Engineer: A tyrosine stands out at this site, on the same helical stretch as a phenylalanine and a methionine. The target is a Bacillota component of the McrBC 5-methylcytosine restriction system, possibly a single domain of it.

Target sequence: MLIEDIFYHPMNKSGTGAQRLFDGNVGLIYPDFISRNSEPRIIADAKYKPLDNIGNRDYLQVLAYMFRFDAKAGYYLYPEVEGSDDLKLWLNRGLTYEKNVMARDDISVIKHGLKIPIDAQNYSEFTAKMKVQEQAFTSVFYA

Starting minibinder, 67 residues: MKEEKLSPEFYAYYIELILKQLKRKKSKYSFSSLLENMKSEEDFKRLVKSSKNVDDFLDKAEKEMDK

Folding the sequences together gives this model.
């Protein structure tokens, strides 16, 4: 329910909230969300658009953040209207040209949708179903 | 009283509200609880029209919960 209890949302505030990729104050970054209490950290990024609008730039960004914060899991948070389940993508390892390439078992990016109940017949049914979906959506972060 | 099927505009604004609520400093109520207190899509739309932006909407909705 209260995502803010799970995630820190870095603000553009010099000297207190600034995050850097490199030493020497180089590479200013603003991840949408960094988990407060999990070890290892979790990185999350909120998307306003459907799952298929996540492109290679988004993948590269979240992976860079995960590397910077020693995260093993990165989440794309988005509204899901098609009823799709989570999609977990494992980072590849190995040589180039598809030779000796294999999926890792330790570093993943997860497309994690909040299921919007578009089949609700009225407002009251919608709010009841949404309560259930909000609990399911946040439950993955308490494990 | 029977309600009409929810509009596409409701879903679009609702999705925006969820994502904006994630960025607030502190949320006192779940988003579904705020919607439940409004009772109808008509009341929701009325609050949208009277609100300056999403943050204003959320402030007003939380204020109504506190009554």
């Amino acid at each position: 329910m209260l995502i803010e209890d799970i995630f820190y949302h870095p603000m553009n505030k010099s000297g207190t909230g600034a995050q850097r990729l490199f030493d020497g104050n180089v590479g200013l970054i603003y991840p949408d969300f960094i988990s407060r209490n999990s070890e290892p950290r979790i990185i999350a990024d909120a998307k306003y658009k459907p799952l298929d609008n996540i492109g290679n730039r988004d993948y590269l960004q979240v992976l860079a953040y995960m590397f910077r914060f020693d995260a093993k899991a990165g989440y794309y948070l988005y509204p899901e209207v098609e009823g799709s389940d989570d999609l977990k993508l494992w980072l590849n390892r190995g040589l180039t040209y598809e030779k000796n390439v294999m999926a890792r078992d330790d570093i993943s990016v997860i497309k994690h949708g909040l299921k919007i109940p578009i089949d609700a017949q009225n407002y009251s049914e919608f709010t009841a179903k949404m309560k259930v979906q909000e609990q399911a959506f946040t439950s993955v972060f308490y494990a | 009283m029977k309600e009409e099927k929810l509009s596409p505009e409701f879903y679009a604004y609702y999705i925006e509200l969820i994502l904006k609520q994630l960025k607030r400093k502190k949320s006192k109520y779940s988003f579904s609880s705020l919607l439940e207190n409004m009772k109808s899509e008509e009341d929701f739309k009325r609050l949208v029209k009277s609100s300056k932006n999403v943050d204003d909407f959320l402030d007003k909705a939380e204020k109504e919960m506190d009554k």

How does the binder meet that tyrosine, Y123?

Analyst: Binder L6, F10 and L35 gather around target Y123 and F126, while the binder's first helix runs on toward target P79 and L114. Nothing here comes from an assay: all structures and binding effects are model predictions.

Engineer: What does K39E do, in a binder loop?

Analyst: It is predicted to be neutral. Lysine and glutamate both only graze target Y123, so charge seems to matter little here. The starting design remains the incumbent.

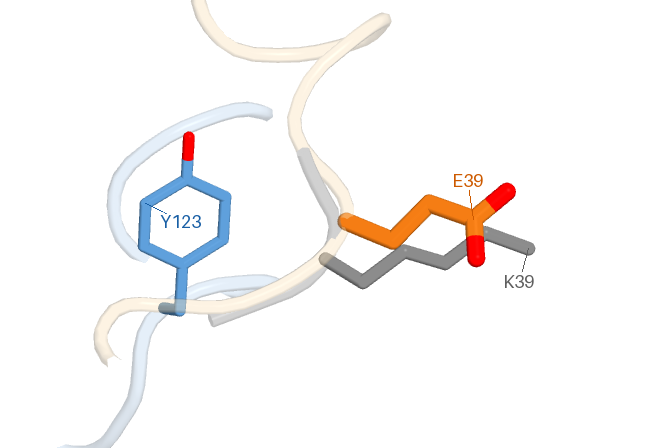
K39E beside target Y123, with the old side chain gray, the new one orange and target residues blue. Each close-up shows one of several predicted models, with close polar atoms joined by dashes; the text goes by what most predictions agree on, which may be fewer bonds.

Engineer: And E36L, in the binder's second helix?

Analyst: Also neutral in silico, and not kept. Leucine still rests on target T127 but cannot form glutamate's salt bridge with target K131, which suggests that bridge is dispensable.

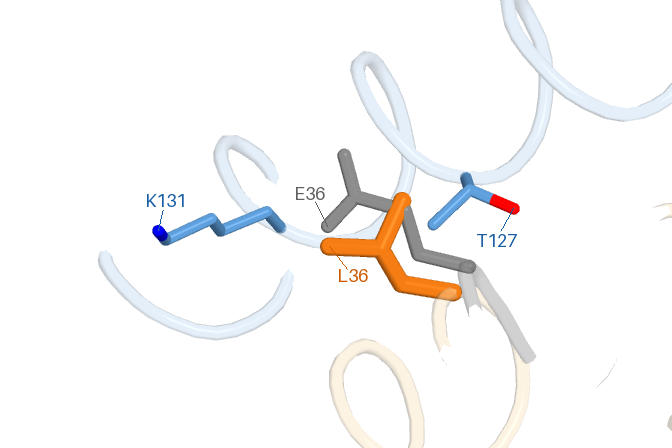
E36L with target T127 and K131.

Engineer: What about I18V, in the first helix?

Analyst: This variant outperforms in silico and becomes the incumbent. Isoleucine touched target L114, whereas valine touches target P79. Binder I15 also reaches target V81, and binder E3 gains hydrogen bonds to target S124. The smaller side chain may let the helix settle differently.

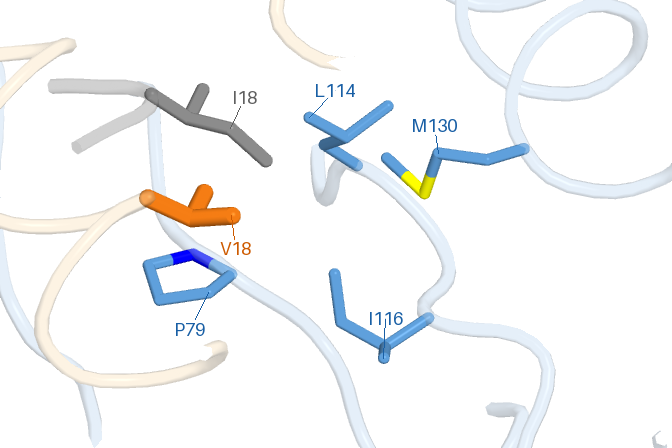
I18V with target P79, L114, I116 and M130.

Engineer: How does Y11P fare, earlier in that helix?

Analyst: The prediction is neutral, so tyrosine stays. Proline keeps the contact with target I118 but loses target F126. A new backbone hydrogen bond between binder L6 and target Q121 may compensate.

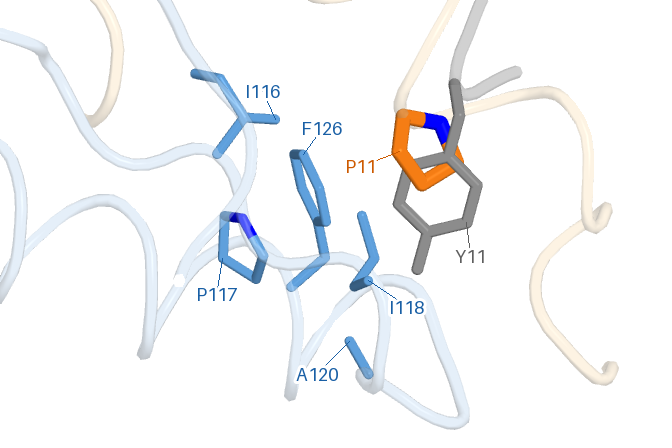
Y11P with target I116, I118 and F126.

Engineer: And L22F, toward the other end?

Analyst: No predicted change, and the incumbent stands. The ring retains leucine's contacts with target L77, Y78 and F137 and adds A46 and L114. However, binder I15 and V18 lose contacts, perhaps cancelling the gain.

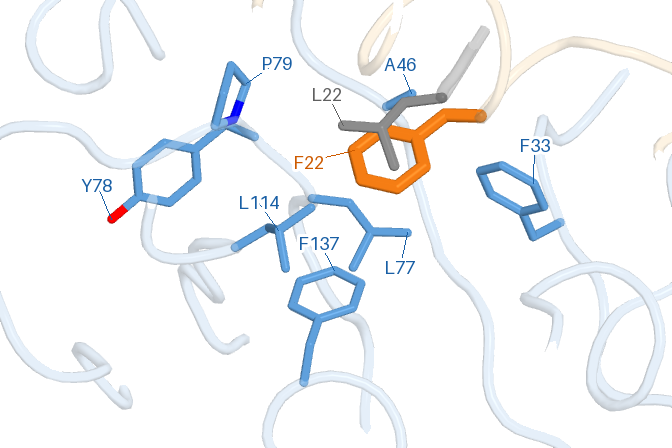
L22F with target A46, L77, Y78, L114 and F137.

Engineer: What happens with F10N, also in the first helix?

Analyst: It is predicted to be neutral and is not adopted. Phenylalanine lay against target Y123 and F126, while the small, polar asparagine makes no lasting contact. Other residues may cover that patch well enough in this design.

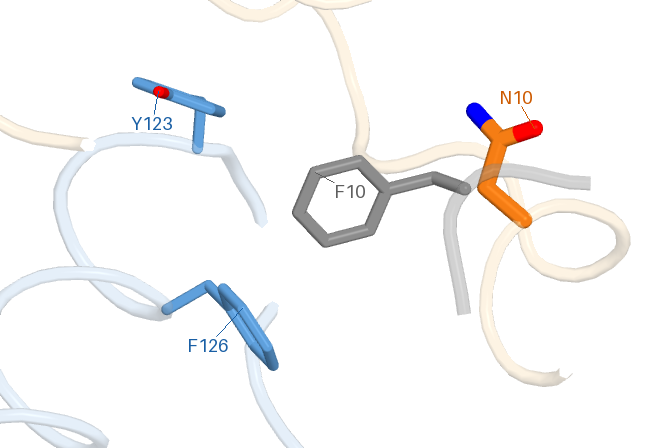
F10N with target Y123 and F126.

Engineer: What of S32T, in the second helix?

Analyst: The substitution is predicted to be beneficial and joins I18V in the incumbent. Threonine preserves serine's hydrogen bonds to target E134 and its packing on target M130 and K131, and now packs against E134 too. Its extra methyl probably adds surface without sacrificing the hydroxyl.

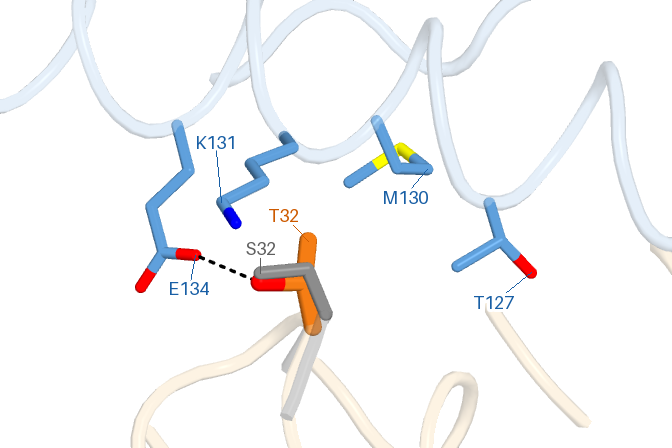
S32T with target M130, K131 and E134.

Engineer: And A12G, back in the first helix?

Analyst: It underperforms in silico and is dropped. Neither residue holds a contact with the target. Glycine favors helices less than alanine does, so a looser helix could explain why binder L22 loses target L77 and binder F31 loses target E134 and F137.

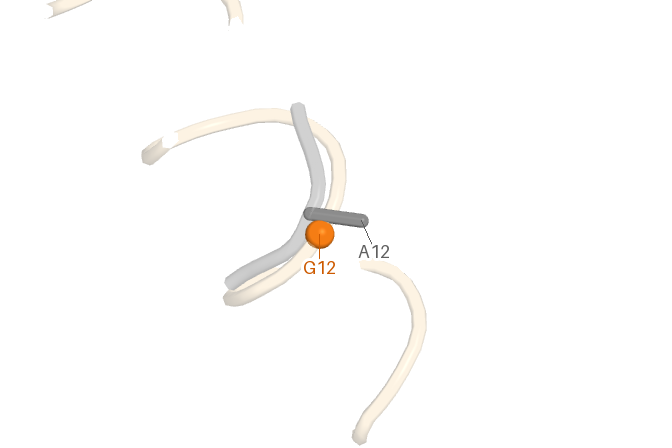
A12G, with no target residue close enough to draw.

Engineer: How about L35F, in the second helix?

Analyst: This one outperforms the incumbent in silico and is carried forward. Leucine touched target Y123, F126, T127 and M130, with a backbone hydrogen bond to Y123, yet phenylalanine merely brushes Y123. Its own contacts do not explain the gain. The pose may shift favorably, since binder L19 gains target P79 and binder Q21 and L22 gain target M1.

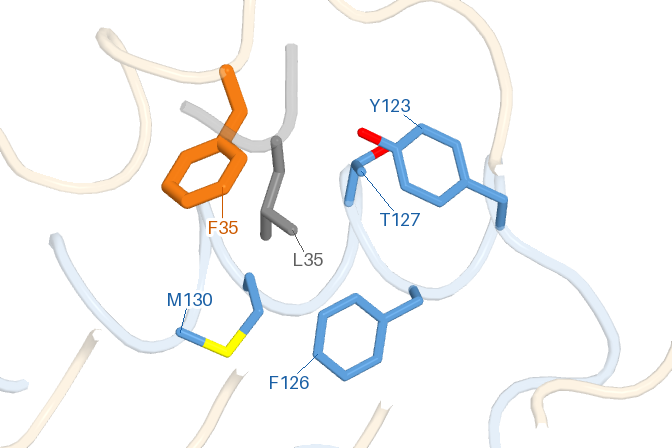
L35F with target Y123, F126, T127 and M130.

Engineer: What does L22M do in the first helix?

Analyst: It comes out neutral in silico, so leucine stays. Methionine keeps target M1, L77, Y78 and F137 and adds P79 and L114. As with phenylalanine, wider hydrophobic contact brings no evident advantage.

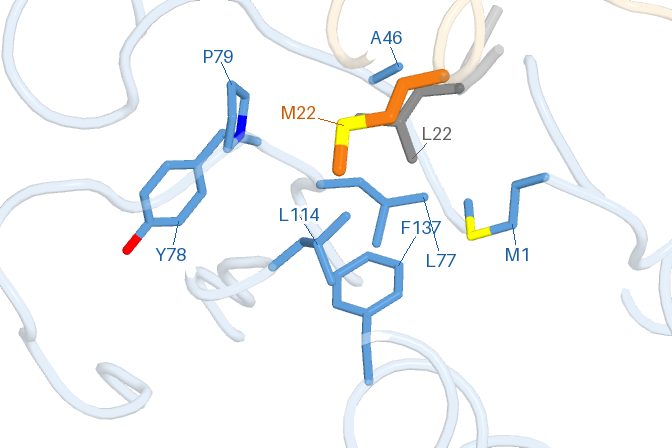
L22M with target M1, L77, Y78, P79, L114 and F137.

Engineer: And F10N on the present incumbent?

Analyst: Now it is predicted to be strongly deleterious and is rejected. Phenylalanine packed on target Y123 and F126; with asparagine, the binder cannot be placed with confidence, so its contacts are unknown. Perhaps F10 matters more once binder residue 35 has withdrawn from that patch, though S32T has also arrived since the earlier variant.

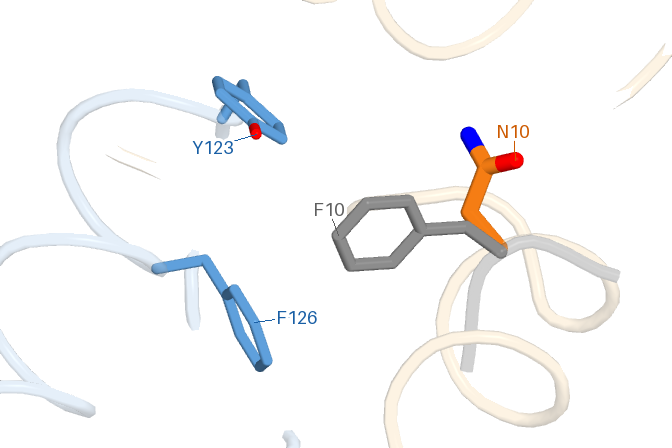
F10N with target Y123 and F126.

Engineer: What about K25E, in the loop after the first helix?

Analyst: It underperforms by a wide margin in silico, and lysine stays. The lysine lay against target H9, whereas glutamate finds no stable partner, and binder Q21 and L22 lose target M1. A shorter, negative side chain may sit poorly near target acids such as E4.

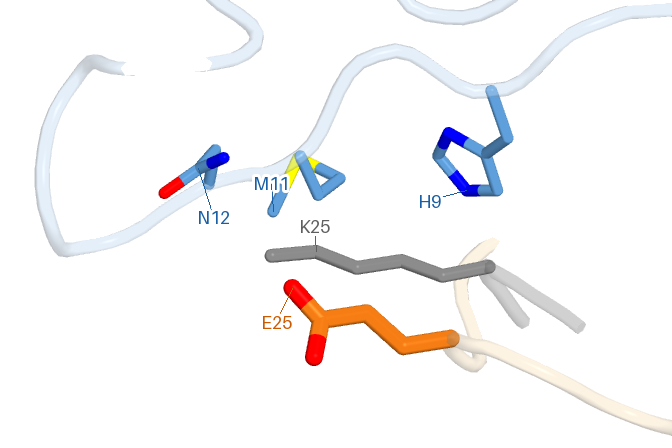
K25E with target H9, M11 and N12.

Engineer: How does Y11P fare on this incumbent?

Analyst: The predicted effect is strongly deleterious, so it is discarded. Proline again keeps target I118 and loses F126, while binder L22 loses target L77, Y78 and now F137 as well. Proline lacks both the aromatic ring and a backbone NH, and this design may be less able to absorb that than the earlier one.

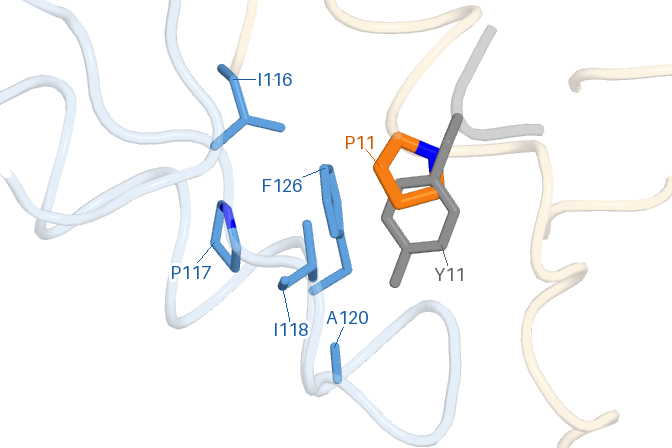
Y11P with target I116, I118 and F126.

Engineer: And I15L, in the middle of that helix?

Analyst: Leucine underperforms in silico and is not kept. Isoleucine touches target P79 and V81, but leucine touches only P79. They are the same size, so branching near the backbone probably suits this spot better.

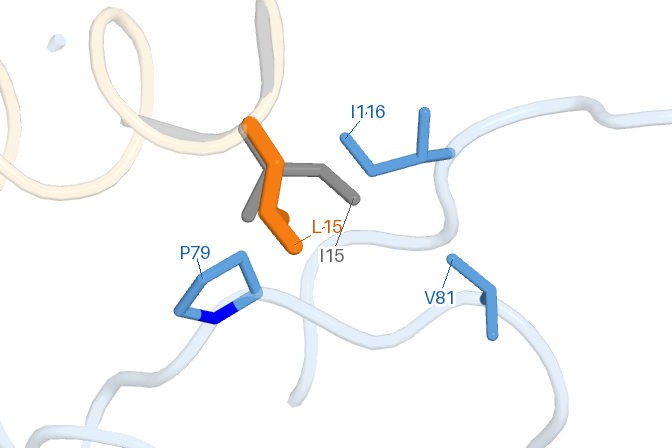
I15L with target P79, V81 and I116.

Engineer: What comes of S40W, in the loop after the second helix?

Analyst: A large deleterious effect is predicted, and serine stays. Both residues only skim target Y123, so local contacts offer no explanation. The bulky ring may disturb the pose, as binder Q21 and L22 lose target M1.

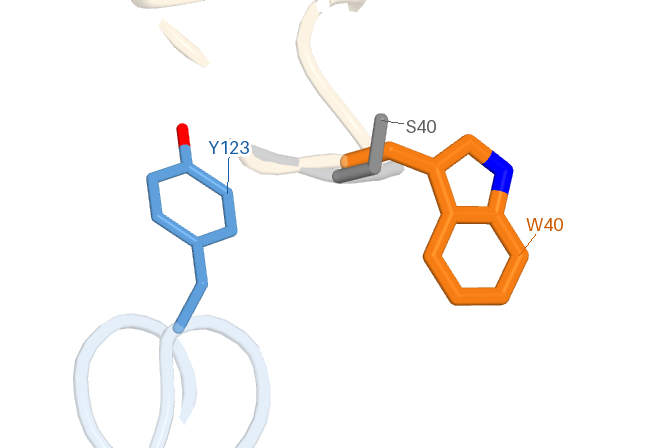
S40W beside target Y123.

Engineer: And E36R, in the second helix?

Analyst: It is predicted to be neutral, leaving the incumbent unchanged. Glutamate by now hardly reaches target K131, and arginine has no persistent contact. Together with E36L, this suggests a permissive position.

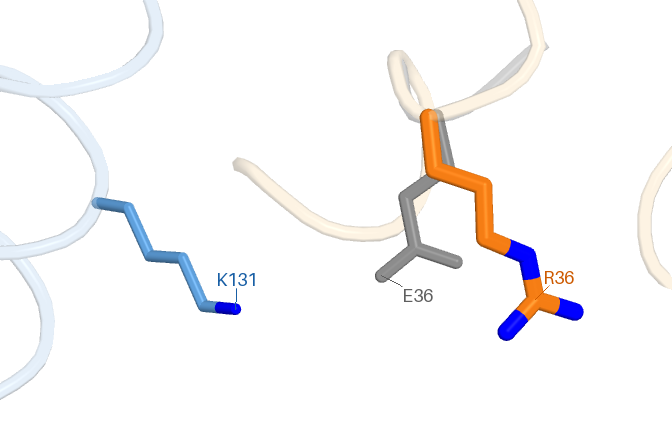
E36R beside target K131.

Engineer: What does L6F do, in the binder's opening loop?

Analyst: It underperforms heavily in silico and is set aside. Leucine touches target N122, Y123 and F126, whereas phenylalanine loses Y123. Binder F10 also loses target Y123, and binder Y11 loses target F126. The ring may crowd its neighbors off the patch.

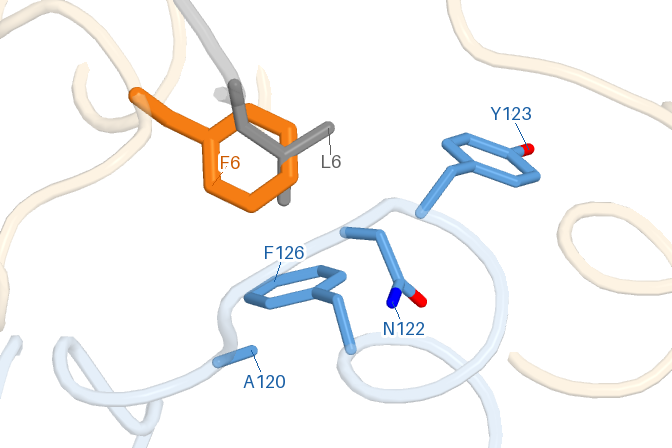
L6F with target N122, Y123 and F126.

Engineer: And M1H, at the binder's own N-terminus?

Analyst: That substitution is predicted to be strongly deleterious, so methionine remains. Neither side chain stays in contact with the target. Binder E3 loses target N122, and binder Q21 and L22 lose target M1, but the contacts do not reveal why.

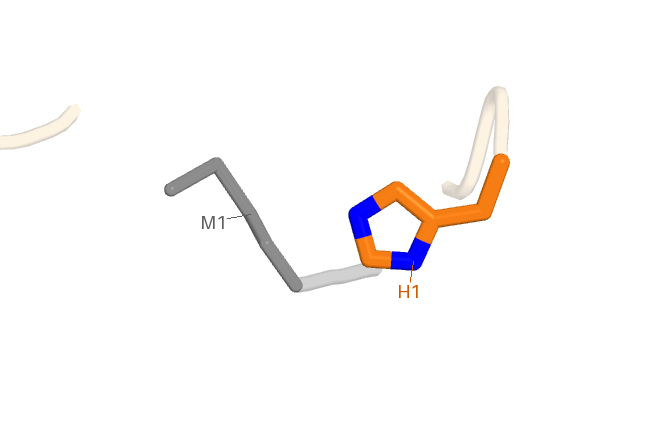
M1H, with the old binder laid onto the new pose and no target residue close enough to draw.

Engineer: How about K26R, in the loop between the first two helices?

Analyst: The predicted effect is neutral, and it is not adopted. Lysine scarcely touches target E4, while arginine packs against it and forms a salt bridge. The cost of shedding water may offset that attraction.

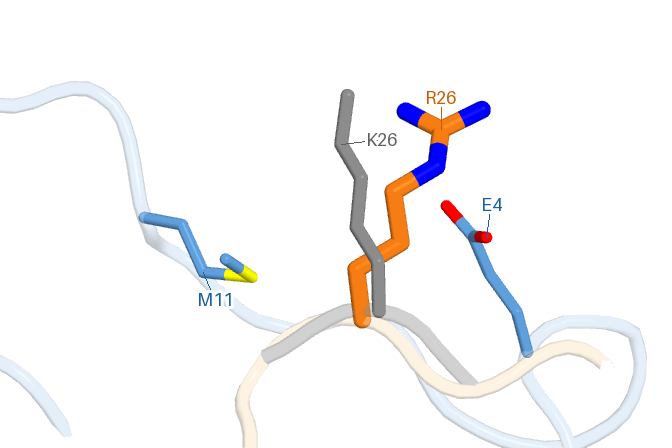
K26R with target E4 and M11.

Engineer: Which design is best overall?

Analyst: The one carrying I18V, S32T and L35F. It far outperforms the start in silico, and its interface is predicted with confidence.

Final sequence: MKEEKLSPEFYAYYIELVLKQLKRKKSKYSFTSLFENMKSEEDFKRLVKSSKNVDDFLDKAEKEMDK

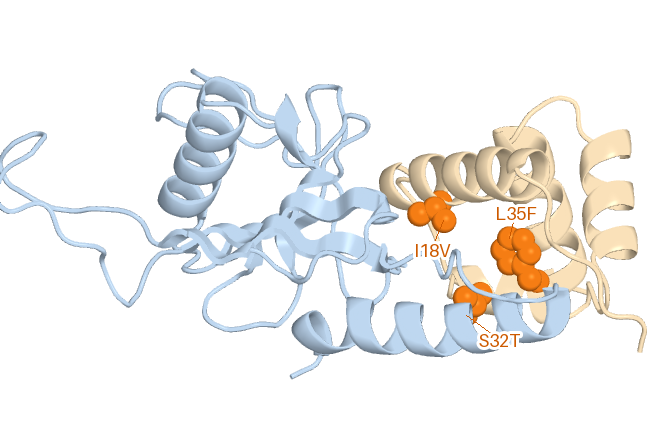
The final complex, with the target pale blue, the binder pale orange and side chains that differ from the start as orange spheres.

Engineer: What does this target want from a binder?

Analyst: The predictions favor hydrophobic cover for target Y123 and F126, with leucine at binder position 6 and aromatic rings at 10 and 11. Around target P79, they favor the branched shapes of binder I15 and V18. Binder L22 suffices against target L77, Y78 and F137, where phenylalanine and methionine add no benefit.

At the polar edges, they favor binder T32 hydrogen bonding to target E134, and lysine at binder position 25 beside target H9. Phenylalanine is preferred at binder position 35 despite little direct contact, while charge changes at 36 and 39 and an added salt bridge at 26 make little difference.

In the final binder, the predictions argue against proline at 11 or glycine at 12, asparagine at 10, leucine at 15, glutamate at 25, histidine at 1 and bulky rings at 6 or 40. F10N and Y11P also show that a substitution tolerated in one design can be costly in a close relative.